The target was the ribosomal protein S18 acetylase RimI-like enzyme from Streptomyces.

Target sequence: MTDVRRARAGDLPELVALIAEHAVYEKAEPPGEGLAGRLEPLLFGSPEPRLIGLVAELGEGGPLVGYATCSAEVSTWDGAEYLHMDCLFLRDGHRGLGIGESLMDAVRGEARRLGLGHVQWQTPVWNDGAIRFYTRIGATSKDKRRFFLPVR

Starting minibinder sequence: ETEEERIRRFYKAVVAFPSAKRYLEKLAKELGKPEAMLSEEGMYQFIKELYEAPDSMPFRLFLRAYAP

Predicted complex (target, then binder):
């Protein structure tokens, strides 16, 4: 039985390992050095963490097999906050087992706890499996282009 | 920096974090090599083996996460 729960400080090594696997899966730029030290205050700050970390645990006390991260953001057009999901990832061999639904349910639970009306996120256009999953659970999407500009 | 110097830098970073060391102990046990974590040299050799393995990229990224 897979349990989804808030990440704890003791999870950080396994969570960082999952983040590393996630980056490899997406063929993205690798995380910079020292990620664990940078994530710790974001995930475990009080009274409300800047970044909410959720983990999927395979059986009680078992290994972590997936994670999601999210944070409150502001929509100018709505004049309101929404929950932004930055990551949702399952370890290879653990997809298609209902764990993704459980992680998403937990993300929606965090939105409800915070009084936020919806969740927004992005996925690469090449990720057909993720897009099918999100569509199946009722999400809708719009095409946008993500831009990055260095700040001097 | 040589690969040897890089692996030693990562080793030092990981052992400085007790939770990261415990994760490596768990991994060593899962891979049938719990004795690797009984000595400094054993831990170094285990990290080196994982770092140099053909499927090493996730482990290399894990090590970088703990580098100063």
């Amino acid at each position: 039985m897979t349990d989804v729960r808030r990440a704890r400080a003791g999870d950080l090594p396994e969570l960082v390992a999952l983040i590393a696997e996630h980056a490899v899966y997406e063929k993205a730029e690798p995380p910079g050095e020292g990620l664990a030290g940078r994530l710790e205050p974001l995930l475990f700050g009080s009274p409300e963490p800047r970044l909410i970390g959720l983990v999927a645990e395979l059986g009680e006390g078992g290994p972590l097999v997936g994670y999601a991260t999210c944070s409150a953001e502001v929509s100018t057009w709505d004049g309101a906050e929404y929950l932004h999901m930055d990551c949702l990832f399952l370890r290879d061999g653990h997809r298609g087992l209902g764990i993704g639904e459980s992680l998403m349910d937990a993300v929606r639970g965090e939105a409800r706890r915070l009084g936020l009306g919806h969740v927004q996120w992005q996925t690469p256009v090449w990720n057909d499996g993720a897009i099918r999953f999100y569509t199946r659970i009722g999400a809708t999407s719009k095409d946008k282009r993500r831009f990055f500009l260095p700040v001097r | 920096e040589t690969e040897e110097e890089r692996i030693r830098r990562f080793y030092k970073a990981v052992v400085a974090f007790p939770s990261a060391k415990r994760y490596l102990e768990k991994l060593a046990k899962e891979l049938g090599k719990p004795e690797a974590m009984l000595s400094e040299e054993g831990m170094y050799q285990f990290i080196k083996e994982l770092y140099e393995a053909p499927d090493s990229m996730p482990f290399r990224l894990f090590l970088r996460a703990y580098a100063p």

All structures and rankings here came from computational prediction, and none was tested by experiment.

## Variant 1: Y66F

The change Y66F, in the binder's fourth helix, ranked higher than the starting design. Y66 had rested against target V16 and A36. F66 kept those contacts and also reached target P13, as did the binder's A20. Removing the hydroxyl may have let the ring settle more closely into this nonpolar patch. The variant became the working design.

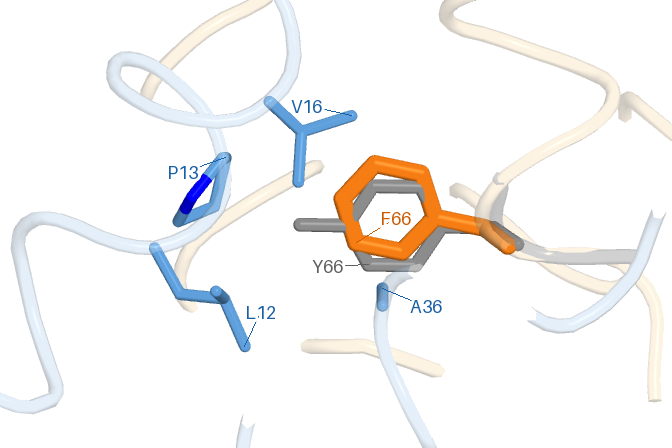
Y66F beside target L12, P13, V16 and A36, with the old side chain in gray, the new one in orange and target residues in blue. Throughout, dashed lines are the polar contacts of just the one model drawn; the text counts only contacts that most of the models share.

## Variant 2: Q45E

Q45E, in the binder's third helix, ranked far lower and was discarded. Q45 had made no consistent contact with the target, yet replacing its neutral amide with a carboxylate left no reliable model of the complex. The contacts did not explain this.

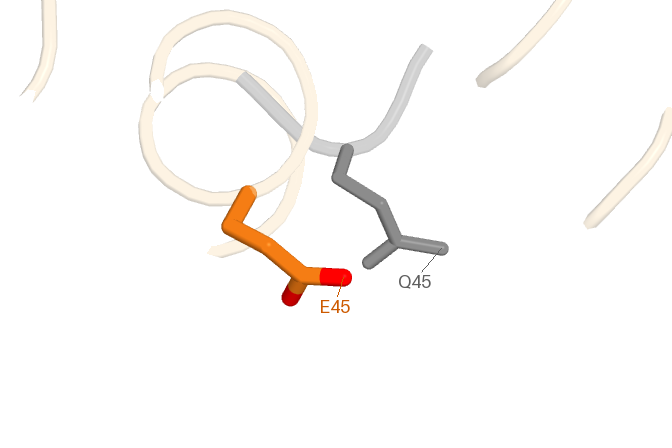
Q45E, with no target residue near enough to be shown.

## Variant 3: P58F

With P58F, in the fourth helix, the binder ranked lower, so proline stayed. P58 had lain against target E21 and V24, and F58 added target A20, while binder F17 reached target E40. However, binder A20 lost target P13, L61 lost target P31, and F62 lost target V16. The larger ring seemed to gain its contact at the expense of its neighbors' fit.

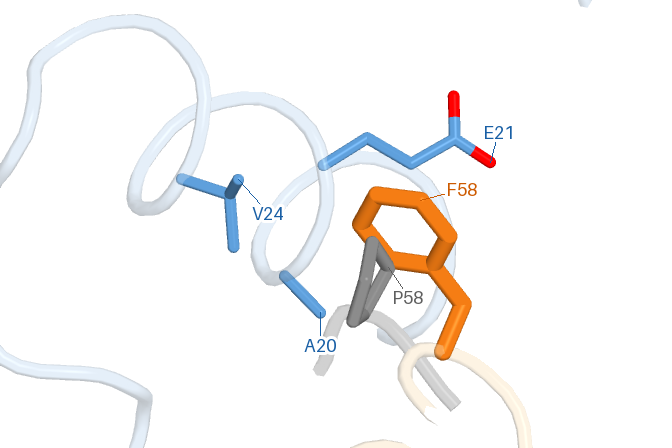
P58F near target A20, E21 and V24.

## Variant 4: A20D, F62Y, F66W, A67V

Together, A20D, F62Y, F66W and A67V ranked far lower and were dropped. Binder A20, F62 and F66 had all met target P13, while A67 had formed a backbone hydrogen bond with target G34. No dependable placement of the binder remained. Added charge and bulk around a nonpolar patch were plausible causes, but no single change could be blamed.

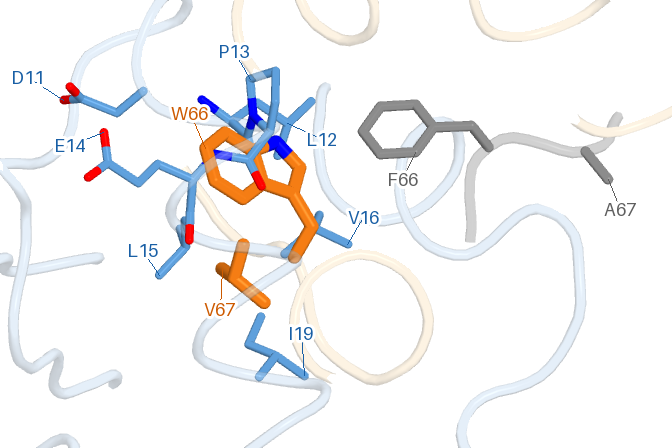
F66W and A67V laid onto the earlier design's pose, near target residues including L12, P13, E14 and V16.

## Variant 5: Y23F, M57P, L61I, R64K

The combination of Y23F, M57P, L61I and R64K also ranked far lower and was rejected. Binder Y23 had contacted target P13, E14 and A17; M57, target V24; and L61, target A20, P30 and P31. R64 had hydrogen-bonded through its backbone to target G34. The new complex could not be modelled with confidence. A second consecutive proline may have strained the fourth helix, although the changes could not be separated.

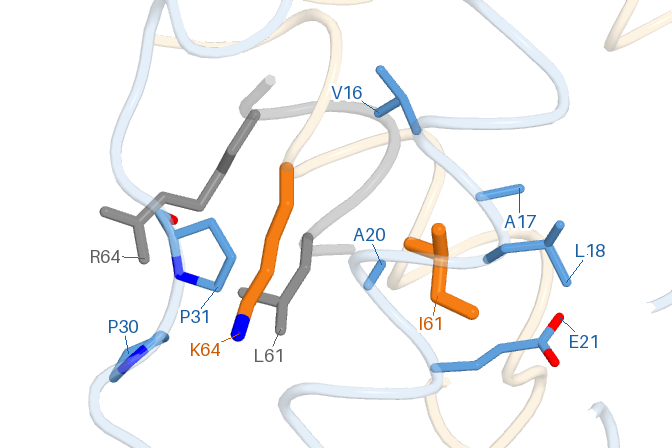
L61I and R64K laid onto the earlier design's pose, near target residues including A17, A20, P30 and P31.

## Variant 6: L61A

L61A ranked far lower and was not kept. Binder L61 had spanned the gap between A20, in a target helix, and P30 and P31, in a target loop. With alanine, no reliable arrangement was found, suggesting that a methyl group was too small to fill this hydrophobic space.

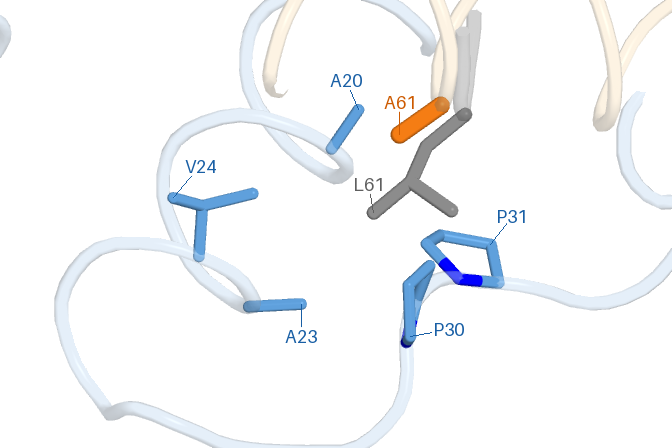
L61A among target A20, A23, V24, P30 and P31.

## Variant 7: S19T, R64H, A65V, A67L

Changing S19T, R64H, A65V and A67L at once ranked far lower, leaving the working design as it was. Binder S19 had touched target P13, while R64, A65 and A67 had made backbone hydrogen bonds to target G34, L35 and A36. The variant had no trustworthy docked position. Larger side chains in place of the alanines may have obstructed this close approach of the backbones, though that effect was not isolated.

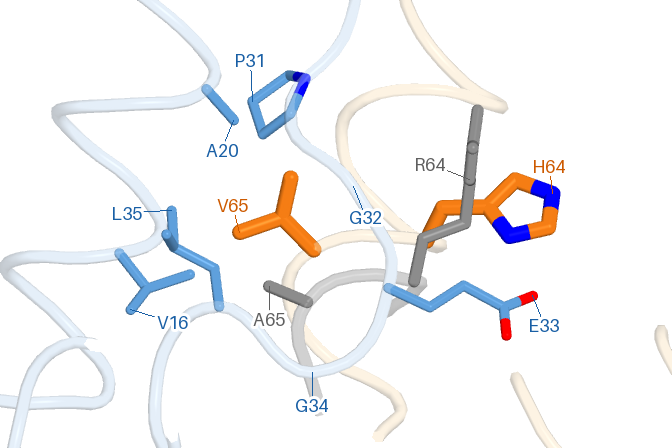
A65V and R64H beside the target stretch from P31 to L35.

## Variant 8: L38K

L38K, in a binder loop, ranked about level with the working design and was not adopted. Neither leucine nor lysine contacted the target consistently, which probably explained why a switch from a hydrophobic to a charged side chain mattered so little.

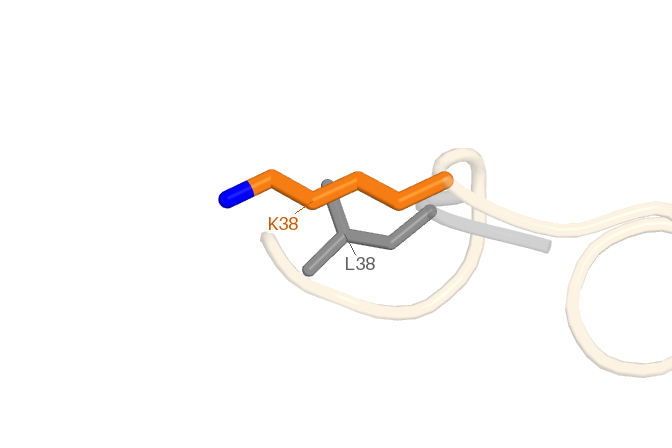
L38K, with no target residue within drawing range.

## Variant 9: A20M

The binder ranked far lower with A20M, in its second helix, and alanine was retained. That alanine had sat against target P13, whereas the methionine variant yielded no convincing complex. The long side chain may have crowded either the target or the binder's own core.

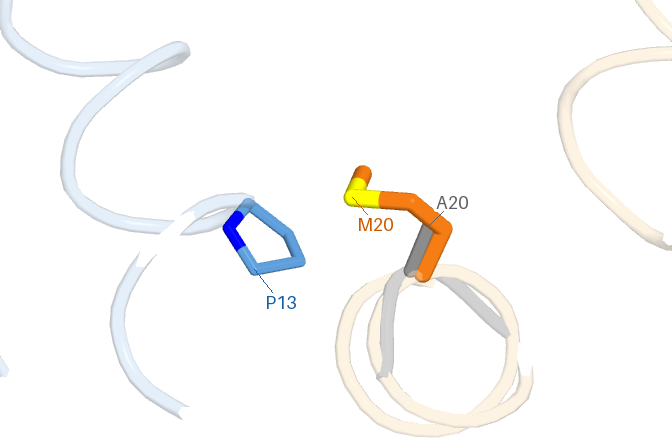
A20M laid onto the earlier design's pose, next to target P13.

## Variant 10: F10L

F10L, in the binder's first helix, ranked higher and became the working design. Both phenylalanine and leucine only grazed target E33, and binder A20 lost its contact with target P13. These contacts did not account for the gain, which might instead have come from a better fit within the binder.

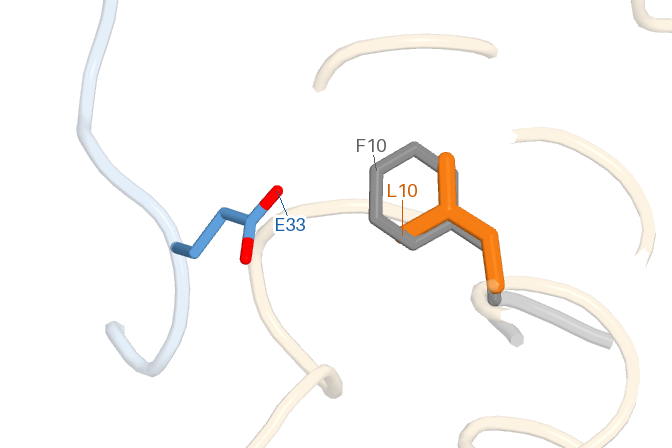
F10L near target E33.

## Variant 11: L61I

On its own, L61I ranked far lower and was set aside. The binder shifted on the target, and I61 made no lasting contact, whereas L61 had met target A20, P30 and P31. Isoleucine is as large as leucine but branches closer to the backbone, a difference that may have unsettled the fit in this particular sequence.

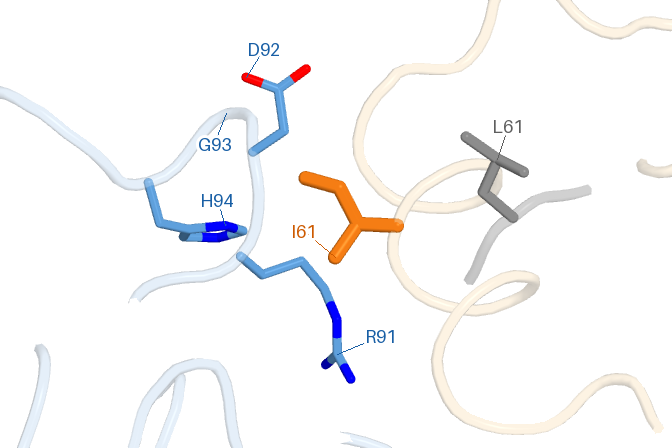
L61I with the old binder laid onto the new pose, near target R91, D92, G93 and H94.

## Variant 12: P58M

P58M ranked far lower, and the working design kept its proline. Binder P58 had rested on target E21 and V24, but with methionine the placement of the binder became uncertain. Together with P58F, this suggested that a compact, rigid residue suited this early position in the fourth helix better than a larger hydrophobic one.

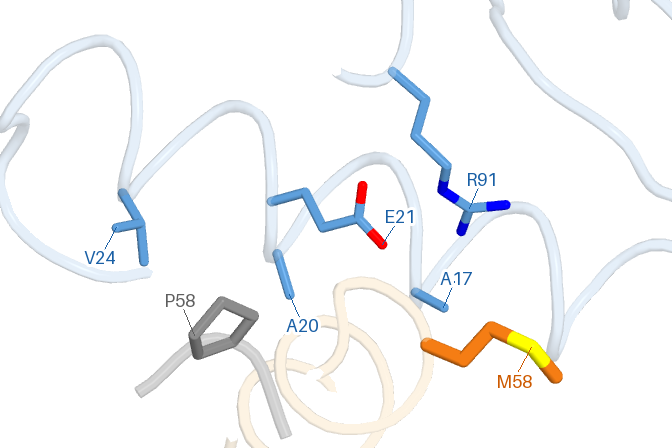
P58M laid onto the earlier design's pose, near target A17, A20, E21, V24 and R91.

## Variant 13: Q45E

Q45E, now in the design carrying F10L, again ranked far lower and was discarded. As before, binder Q45 had no regular target partner, and the glutamate variant gave no reliable complex. An effect on the binder's own fold or charge balance was possible, but the contacts offered no explanation.

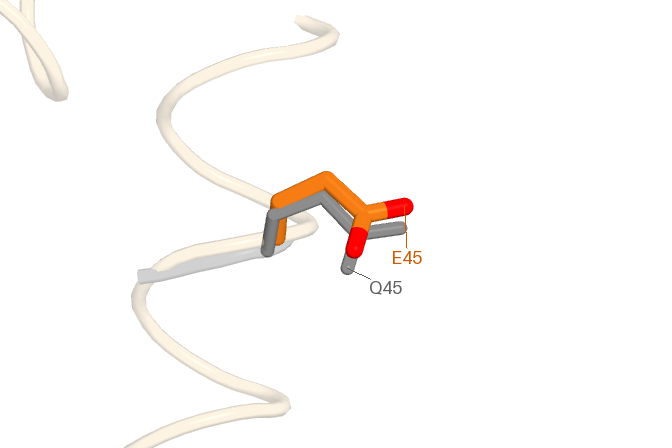
Q45E laid onto the earlier design's pose, with no target residue close enough to appear.

## Variant 14: F66E

Introducing F66E ranked far lower, so phenylalanine remained. Binder F66 had covered target P13, V16 and A36, and without it no credible bound arrangement emerged. Glutamate presumably suited this site poorly because it removed the aromatic surface and brought a charge against nonpolar side chains.

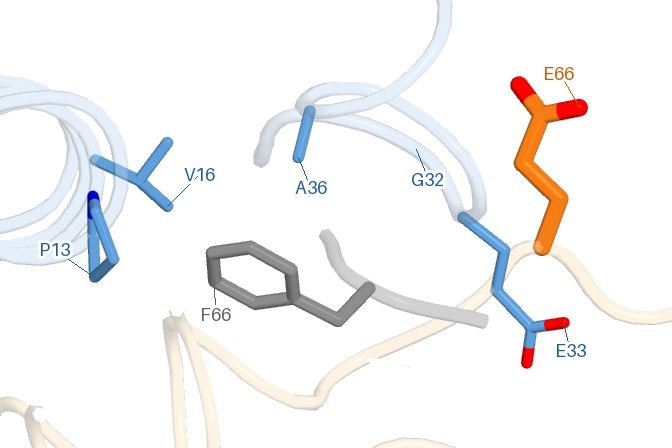
F66E laid onto the earlier design's pose, near target P13, V16, G32, E33 and A36.

## Variant 15: R9M, S19R, F62Y, R64Y

The set R9M, S19R, F62Y and R64Y ranked far lower and was abandoned. Binder R9 had formed a salt bridge with target E33, which R64 also touched. S19 had met target P13, and F62 had covered target P13, V16 and A17. The resulting complex was too uncertain to interpret. Removing both arginines near the target's glutamate could have contributed, as could crowding around its P13.

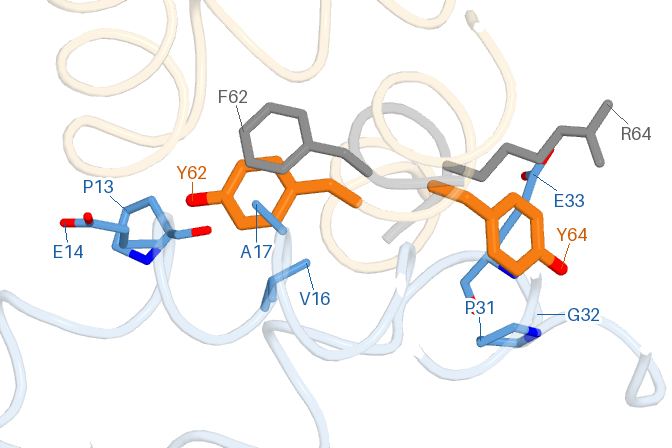
F62Y and R64Y laid onto the earlier design's pose, near target residues including P13, V16, A17 and E33.

## Variant 16: R6E, L38K, L61I, F66Y

Combined, R6E, L38K, L61I and F66Y ranked higher, and all were carried into the working design. Binder I61 kept leucine's contacts with target A20, P30 and P31, and P58 gained target A20. Y66 held target V16 and A36 but lost P13, while K38 still had no consistent partner. Unlike R6, binder E6 lay close to target E33, a pairing of like charges that would normally be unfavorable.

The contacts did not explain the improvement, and no single change could be credited. Since L61I alone had ranked far lower, and F66Y reversed an earlier gain, the effects at these positions appeared to depend on the surrounding sequence.

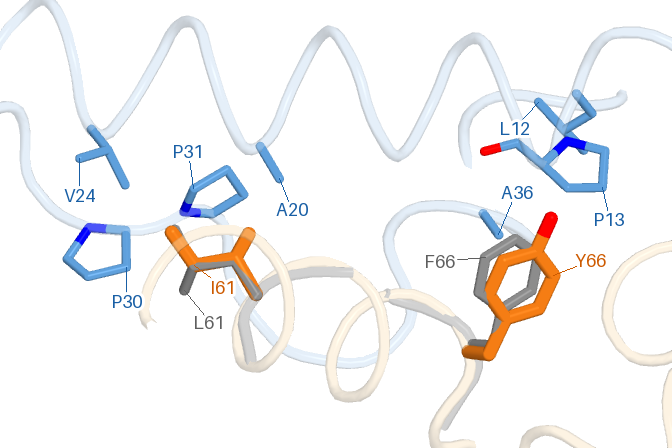
L61I and F66Y near target residues including P13, A20, P30, P31 and A36.

## Variant 17: R9S, F62H, R64Y, A67L

A variant with R9S, F62H, R64Y and A67L ranked far lower and was not retained. Binder R9, R64 and A67 had all contacted target E33, and F62 had lain over target P13, V16 and A17. The binder could no longer be placed reliably. Loss of the R9 salt bridge and a more polar ring at position 62 were both plausible causes, but neither was tested alone.

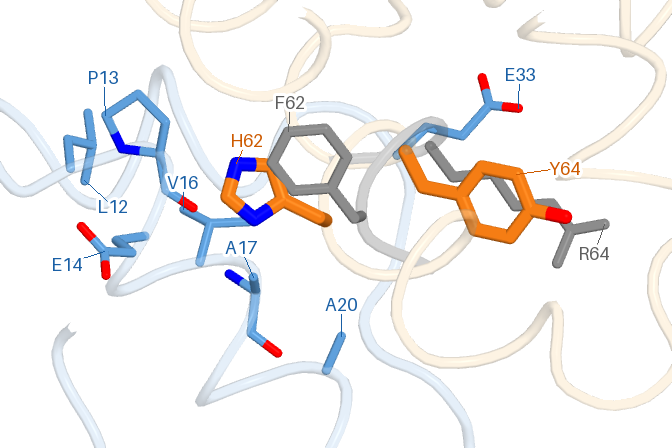
F62H and R64Y laid onto the earlier design's pose, near target residues including P13, V16, A17 and E33.

## Variant 18: P58M

In the updated working design, P58M again ranked far lower and was rejected. Binder P58 had contacted target A20, E21 and V24, whereas M58 kept A20 and E21 but lost V24. The longer, flexible side chain apparently could not reproduce proline's fit against this target helix.

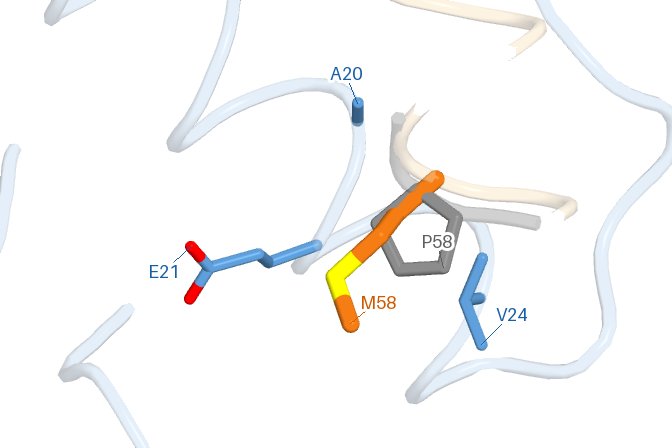
P58M beside target A20, E21 and V24.

## The final design and the target's preferences

Variant 16 was the best design overall, ranking far higher than the start and giving a confidently predicted interface. It carried R6E, F10L, L38K and L61I, with position 66 returned to tyrosine.

Final sequence: ETEEEEIRRLYKAVVAFPSAKRYLEKLAKELGKPEAMKSEEGMYQFIKELYEAPDSMPFRIFLRAYAP

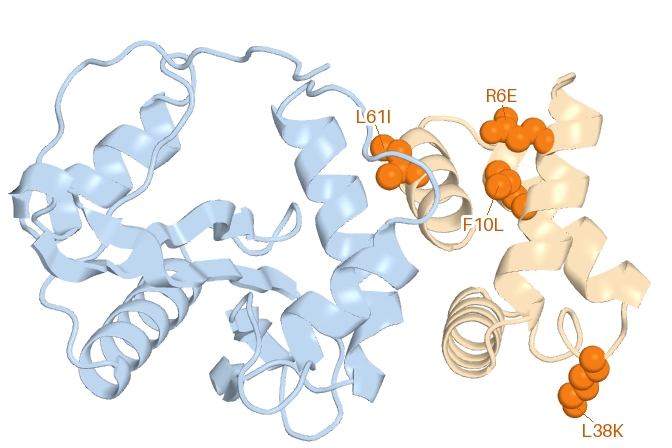
The final complex, with the target in pale blue, the binder in pale orange and side chains that differ from the start as orange spheres.

The predictions favored a largely nonpolar face on the binder's fourth helix. M57 and a compact P58 met target V24, with P58 also reaching target A20 and E21. Position 61 called for a sizeable aliphatic side chain between target A20, P30 and P31: leucine, or isoleucine in a suitable background. F62 covered target P13, V16 and A17, and position 66 suited phenylalanine or tyrosine against target V16 and A36.

Around this face, binder S19 and Y23 met target P13, R9 formed a salt bridge with target E33, and R64, A65 and A67 made backbone hydrogen bonds to target G34 through A36. These residues, like M57 and F62, were changed only in groups, so their individual requirements remained uncertain.

The predictions argued against phenylalanine or methionine at binder position 58, alanine at 61, glutamate at 66 and methionine at 20. Positions with little or no target contact mattered too, with leucine favored over phenylalanine at 10 and glutamine strongly favored over glutamate at 45.